Student: The target is a bacterial thioredoxin-like fold domain-containing protein, with the sequence MKIKVLGTGCAKCDQLERDVINCLAEMDVAADVEKVKDINKIMDYKVMLTPALVINDKVKVSGKAPKKTEIEKLIKEELS

The starting minibinder is SKKEEIKRILEEMGDEFEDMAAIIYQMFGNLPREELREKVEQALEEIEEIMDDDDFDDDDADDYKERKKYVKKILDVLNQ

Structure prediction before any mutation:
């Protein structure tokens, strides 16, 4: 499982990365987590707004940092 | 010109909205004006949906109002 947090370093982007790492630990799920800060790479995902959460190359959320319960739901969707 | 007017609006957005400004600037150089307009309209709709969400944090309201203001200014220029 590959998870990417898109954004150049705003407070909400940093919070999203921390919440993802904490959710993975609580769920005992192994995943690679990368923060993507390069605007050209961010544009490859075709999002207009940051922060954005990408799991296995699928944009799950853009423009907000979802709450931990939603992050857990989104991770579970990609485990199936 | 419309390009110069949009560039000025993007510079006014400041560092807090740097990602959105950088994305729009890159799209302006790479996309037809009609396609850029559609993407900027999509961004406005996404901002409005985030603000209407039951989970929306009222502490974020000023930030999203500012994002909305700048996106509308850009749309006004693109619609001329």

Tutor: Every structure and effect here is a prediction; none comes from measurement.

Student: What happens when the binder takes I23T, K39M, I50V and R67H?

Tutor: Predicted binding is far weaker. In the starting design, binder I23 rests against target I39 and M48, binder K39 against M48, and binder I50 against target G63 and K64, while R67 only grazes the target. The mutant cannot be placed reliably, so its contacts are unknown. Shrinking both isoleucines may cost nonpolar packing. The start remains the running best.

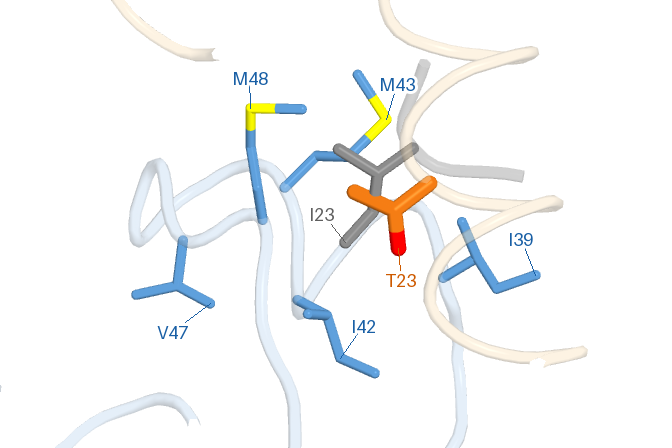
I23T near target I39, I42 and M48, with the old side chain gray, the new one orange and target residues blue. Only one of the repeated predictions is pictured each time, with dashes for its possible hydrogen bonds; only those that persist from model to model count as bonds in the text.

Student: What about E18R, K39V, E46D and D60E?

Tutor: These are expected to enhance affinity, and become the running best. In helix 3, V39 keeps the lysine's contact with target M48 and adds target K46, plausibly a better neighbor for an uncharged residue. E60 preserves the salt bridge to target K12, D46 remains marginal, and position 18 makes no lasting contact. No single change can be credited.

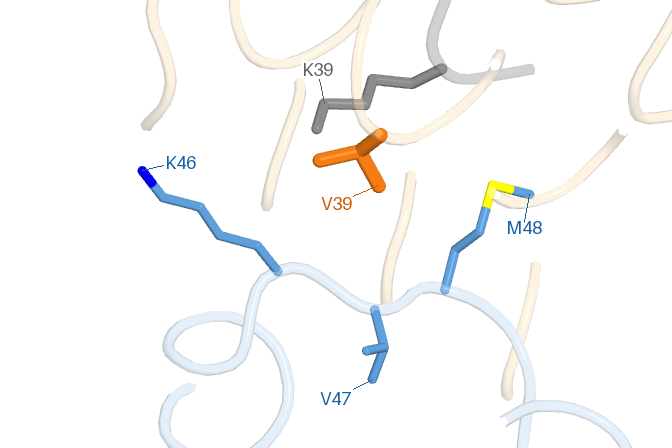
K39V beside target K46, V47 and M48.

Student: And I24P, D46W, D55E and R67E?

Tutor: The predicted effect is negative. W46 spreads over target K60, V61 and S62, but E67 loses the arginine's hydrogen bond to the target T50 backbone, and E55 drifts from target K67. P24 still meets target M48, yet proline may distort helix 2, whose A22 and I23 both leave target I39.

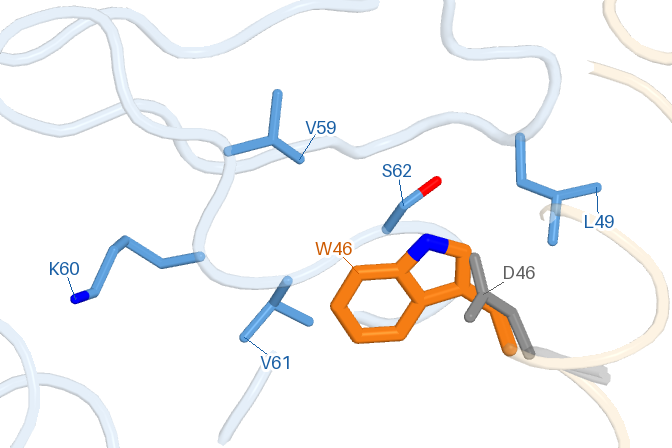
D46W with target L49, K60, V61 and S62.

Student: How do K3R and K72E fare?

Tutor: They are predicted to be neutral, and are not kept. These positions, in helices 1 and 4, make no persistent target contact before or after, which may be why even a charge reversal is tolerated.

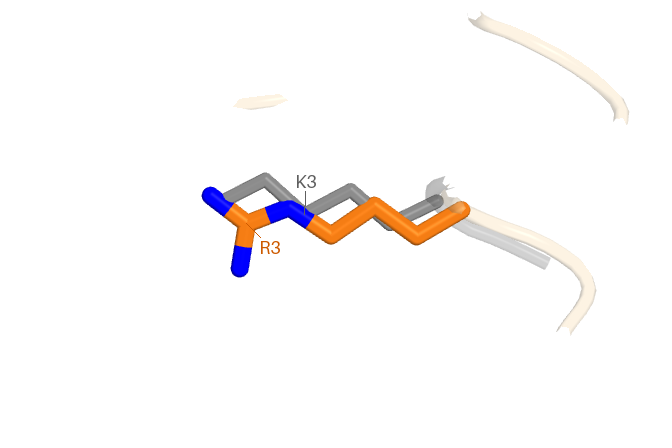
K3R, with no target residue near enough to draw.

Student: What do L31M and Y64Q do?

Tutor: Predicted binding is about the same. Q64 gives up the tyrosine's hydrogen bond to the target G63 backbone, but binder R67 switches there from target T50, perhaps compensating. In the loop, M31 only brushes target M43. The running best stands.

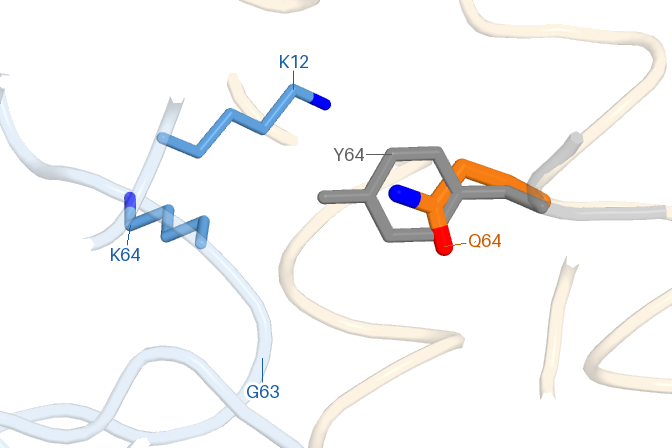
Y64Q near target K12, G63 and K64.

Student: Suppose we take I47S and E60R.

Tutor: The calculation favors neither this mutant nor the running best, which stays. Serine largely loses the isoleucine's packing on target L49, and arginine cannot keep the salt bridge to target K12. Binder R67 moves onto target L49 and G63, possibly filling in. Neither original contact seems indispensable.

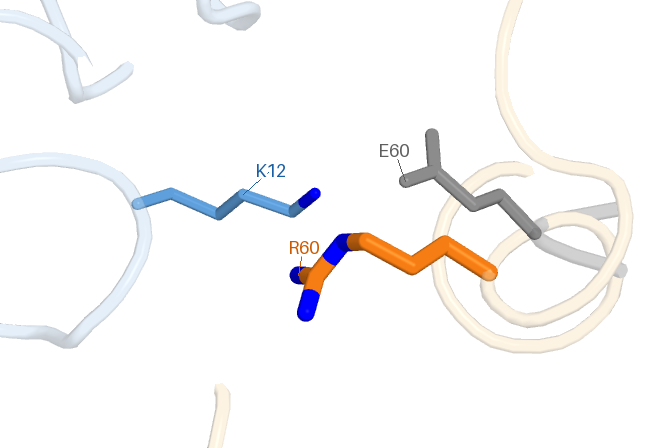
E60R and target K12.

Student: How about V40A with E66K?

Tutor: The pair is predicted to be beneficial and is carried forward. A40 still touches target M48, and neighboring binder V39 gains target V47, so a smaller side chain may let helix 3 settle closer. Position 66 stays out of contact. Binder D19's packing and R67's hydrogen bond at target T50 are lost, so the contacts explain the gain only partly.

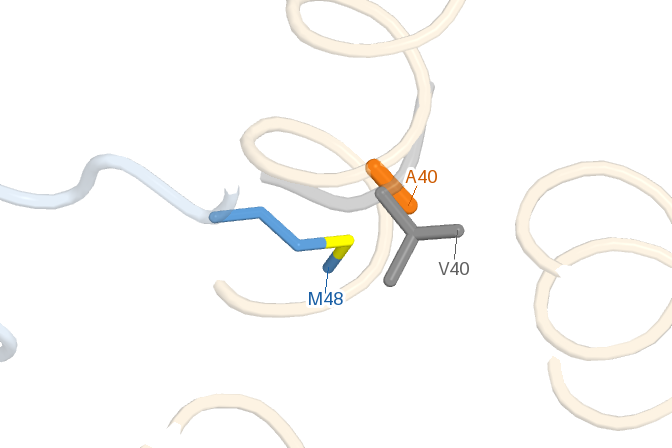
V40A next to target M48.

Student: What comes of I24M, E35R, L36I and I50V?

Tutor: They are expected to reduce affinity sharply. Binder E35 forms a salt bridge with target K46, whereas R35 puts like charges together. V50 keeps target K64 but no longer reaches G63. M24 retains target M48, while I36 loses a faint touch there. Repulsion and the shorter residue 50 are both plausible causes.

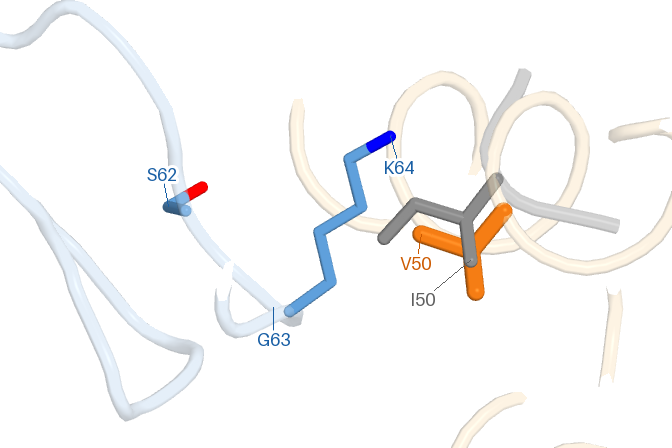
I50V beside target S62, G63 and K64.

Student: And L31I with V39L?

Tutor: The predicted effect is negligible, so the running best holds. Binder V39 contacts target K46, V47 and M48; leucine keeps only K46, which I31 also skims. Binder R67 regains its hydrogen bond to target T50, though close to the like charge of target K12. Gains and losses may cancel.

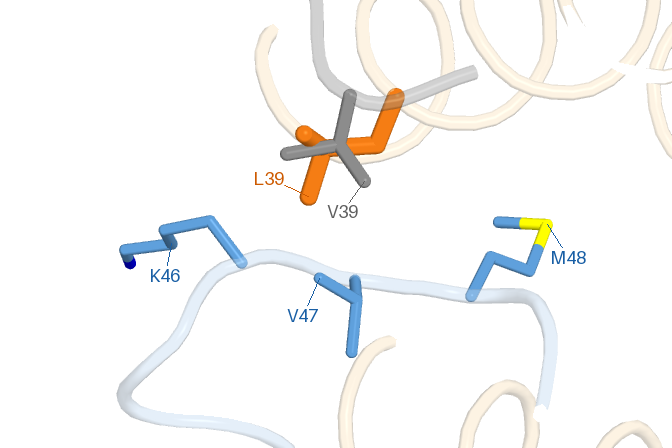
V39L with target K46, V47 and M48.

Student: What about F28L and E49G?

Tutor: This mutant is favored by the calculation and becomes the running best. Neither position holds a target contact before or after, but binder M27 gains target M48. Replacing the adjacent phenylalanine might adjust how helix 2 sits, though the contacts do not establish a cause.

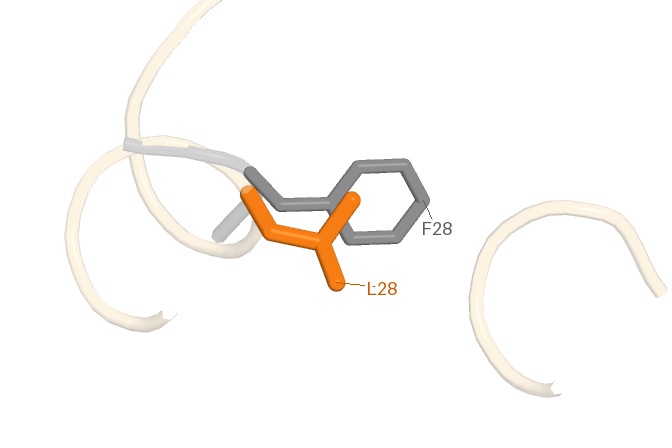
F28L, with no target residue within drawing range.

Student: How do Q26A and E48L compare?

Tutor: Affinity is expected to be essentially unchanged, and we keep neither. Binder Q26 lies against target I39, whereas alanine only grazes I39, N40 and M43. Binder position 48 stays clear of the target. The glutamine's packing seems to contribute little.

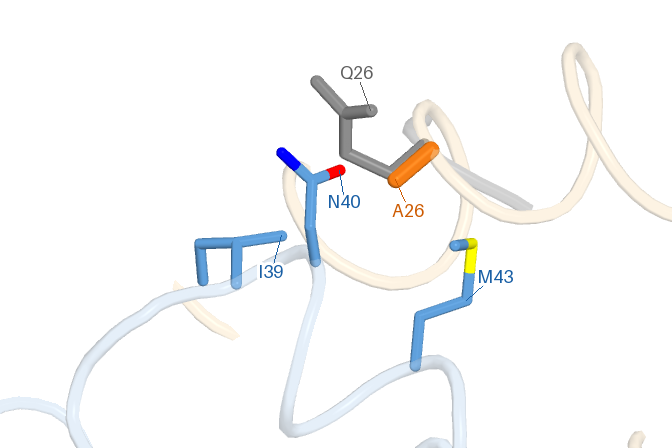
Q26A near target I39, N40 and M43.

Student: What happens with A40R and I50S?

Tutor: Predicted binding is much weaker. R40 loses the alanine's contact with target M48, and binder V39 leaves target V47, suggesting that a long, charged side chain fits poorly here. Small, polar S50 keeps target K64 but loses G63, as valine does. A new salt bridge from binder E60 to target K67 does not make up the difference.

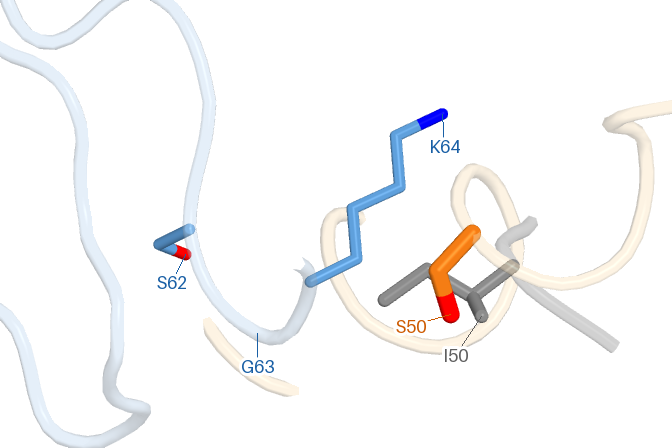
I50S with target S62, G63 and K64.

Student: And Q26F together with I47W?

Tutor: They are strongly disfavored by the calculation. F26 extends the glutamine's contact with target I39 to N40 and M43, and W47 meets target L49 as isoleucine does. The contacts don't explain the drop. Since both positions tolerate smaller residues, crowding by either ring is a reasonable guess.

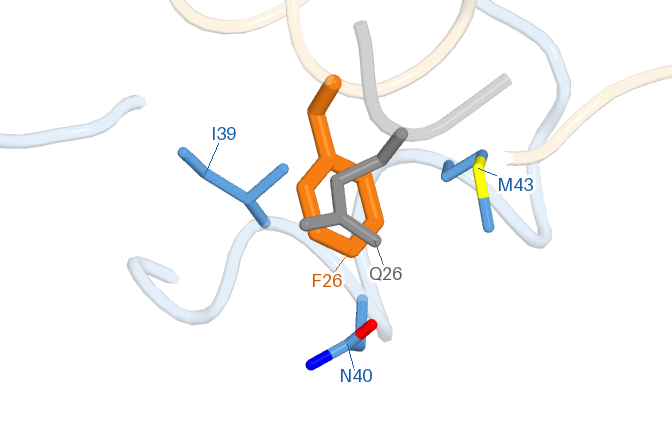
Q26F against target I39, N40 and M43.

Student: What do M27I and N30V give?

Tutor: The pair is predicted to be deleterious. At the end of helix 2, binder M27 reaches target M43, K46, V47 and M48; isoleucine keeps only M43. V30 contacts M43 just as asparagine does. Methionine's long, flexible chain probably spans this patch better than a branched one.

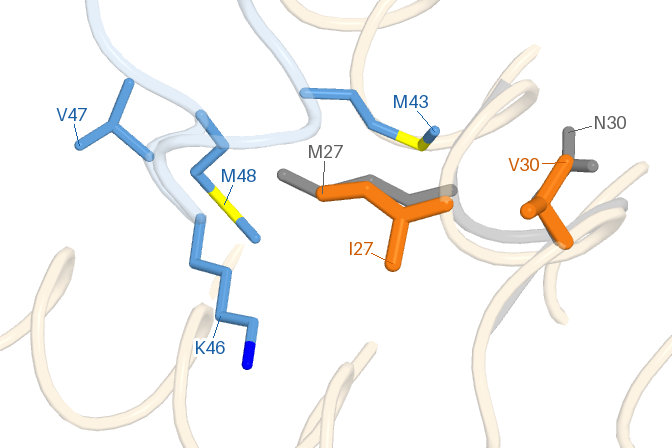
M27I and N30V near target M43, K46, V47 and M48.

Student: How about I23V, A40E, D46N and D53P?

Tutor: The predicted effect is strongly negative. V23 retains target I42 and M48, and N46 gains target S62. However, E40 loses M48, echoing arginine at that position, and P53 removes the loop's salt bridge to target K64. Either loss could matter, and the changes cannot be separated.

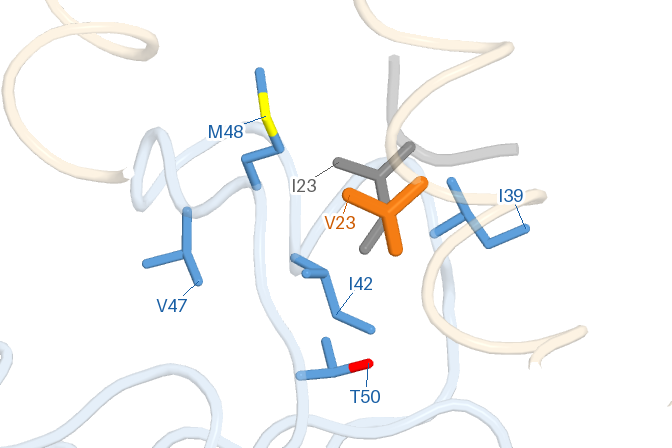
I23V among target I39, I42, V47, M48 and T50.

Student: What about M27T and E60Y?

Tutor: These are expected to reduce affinity. Threonine gives up methionine's broad packing and hardly reaches target M43. Y60 leans on target K12 in place of the salt bridge. Because an earlier mutant tolerates losing that bridge, I suspect position 27 more.

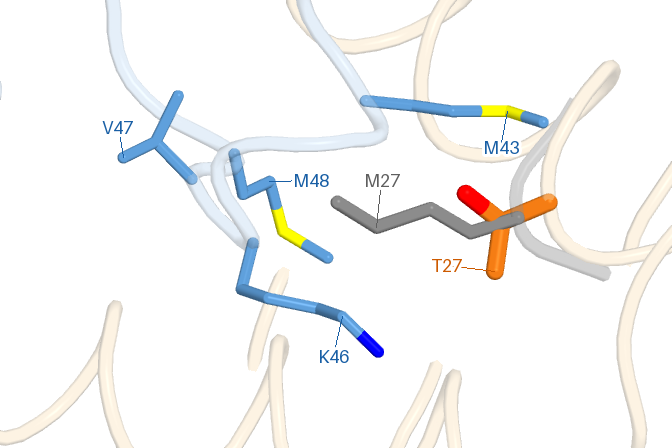
M27T with target M43, K46, V47 and M48.

Student: What follows from A22M, I24V, Q26A and I74L?

Tutor: Predicted binding is stronger, giving a new running best. M22 turns alanine's glancing touch on target I39 into nonpolar packing, perhaps replacing what Q26A gives up. V24 keeps target M48, and L74 just reaches it. Binder D19 and R67 regain hydrogen bonds to target T50, although binder M27 and A40 leave M48. Q26A appears in a neutral mutant too, so the other changes may matter more.

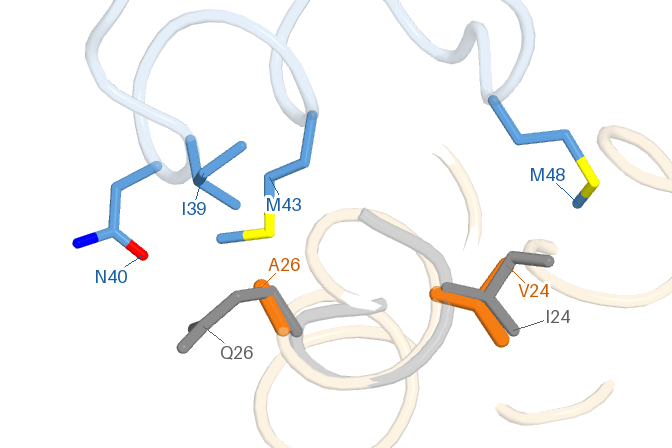
Q26A and I24V near target I39, N40, M43 and M48.

Student: And M27V, E35D, I50V and D55L?

Tutor: This mutant is predicted to be highly deleterious. V27 loses target K46 and V47 and scarcely meets M43. The shorter D35 no longer forms the salt bridge to target K46, V50 again misses target G63, and L55 loses a faint contact with target K67. Binder D19 also loses its packing on target T8 and T50. Insufficient reach is a plausible common theme.

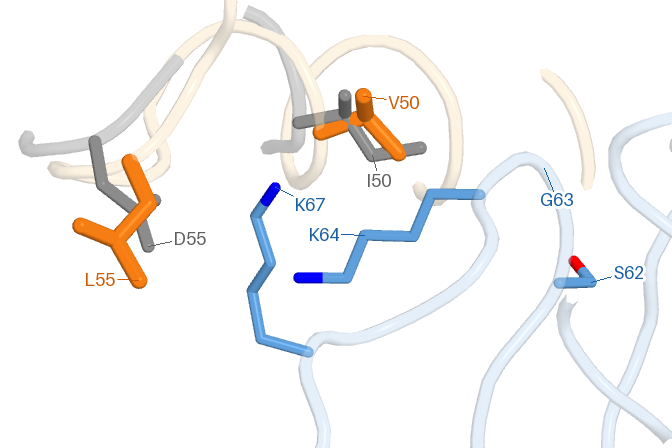
I50V and D55L near target S62, G63, K64 and K67.

Student: Which design is best overall?

Tutor: The one that adds A22M, I24V, Q26A and I74L to the earlier E18R, K39V, E46D, D60E, V40A, E66K, F28L and E49G. Its interface is confidently modelled, and its predicted binding is far stronger than the start's. Its sequence is SKKEEIKRILEEMGDEFRDMAMIVYAMLGNLPREELREVAEQALEDIEGIMDDDDFDDDEADDYKKRKKYVKKLLDVLNQ

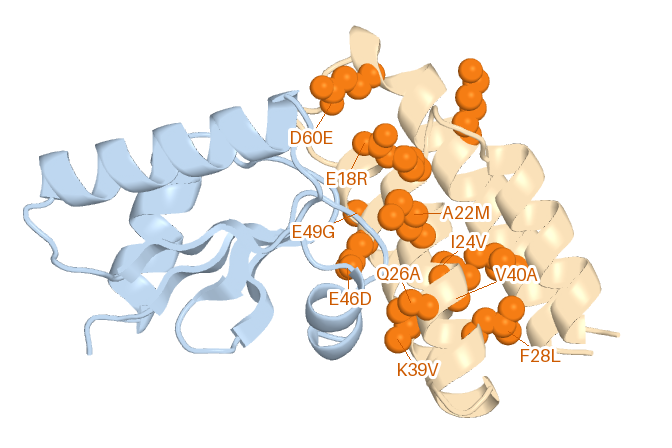
The final complex, with the target pale blue, the binder pale orange and side chains that differ from the start as orange spheres.

Student: So what does this target want from a binder?

Tutor: The predictions favor nonpolar coverage of target I39, I42, M43, V47, M48 and L49, supplied by binder M22, I23, V24, M27, V39, A43 and I47. They favor a long, flexible methionine at 27, a small residue at 40, and isoleucine at 50 against target G63 and K64. Every mutant replacing M27 or I50 is disfavored, though always alongside other changes.

Around that core, the favored design pairs binder E35 with target K46 and binder D53 with target K64, while binder D19 hydrogen-bonds to target T8 and T50. Binder E60's salt bridge and the backbone hydrogen bonds made by Y64 and R67 look more negotiable.

With the same caution about grouped changes, the predictions argue against shrinking binder residues 23, 27 or 50, charge at 40, positive charge at 35, proline at 24 or 53, and large rings at 26 and 47 together.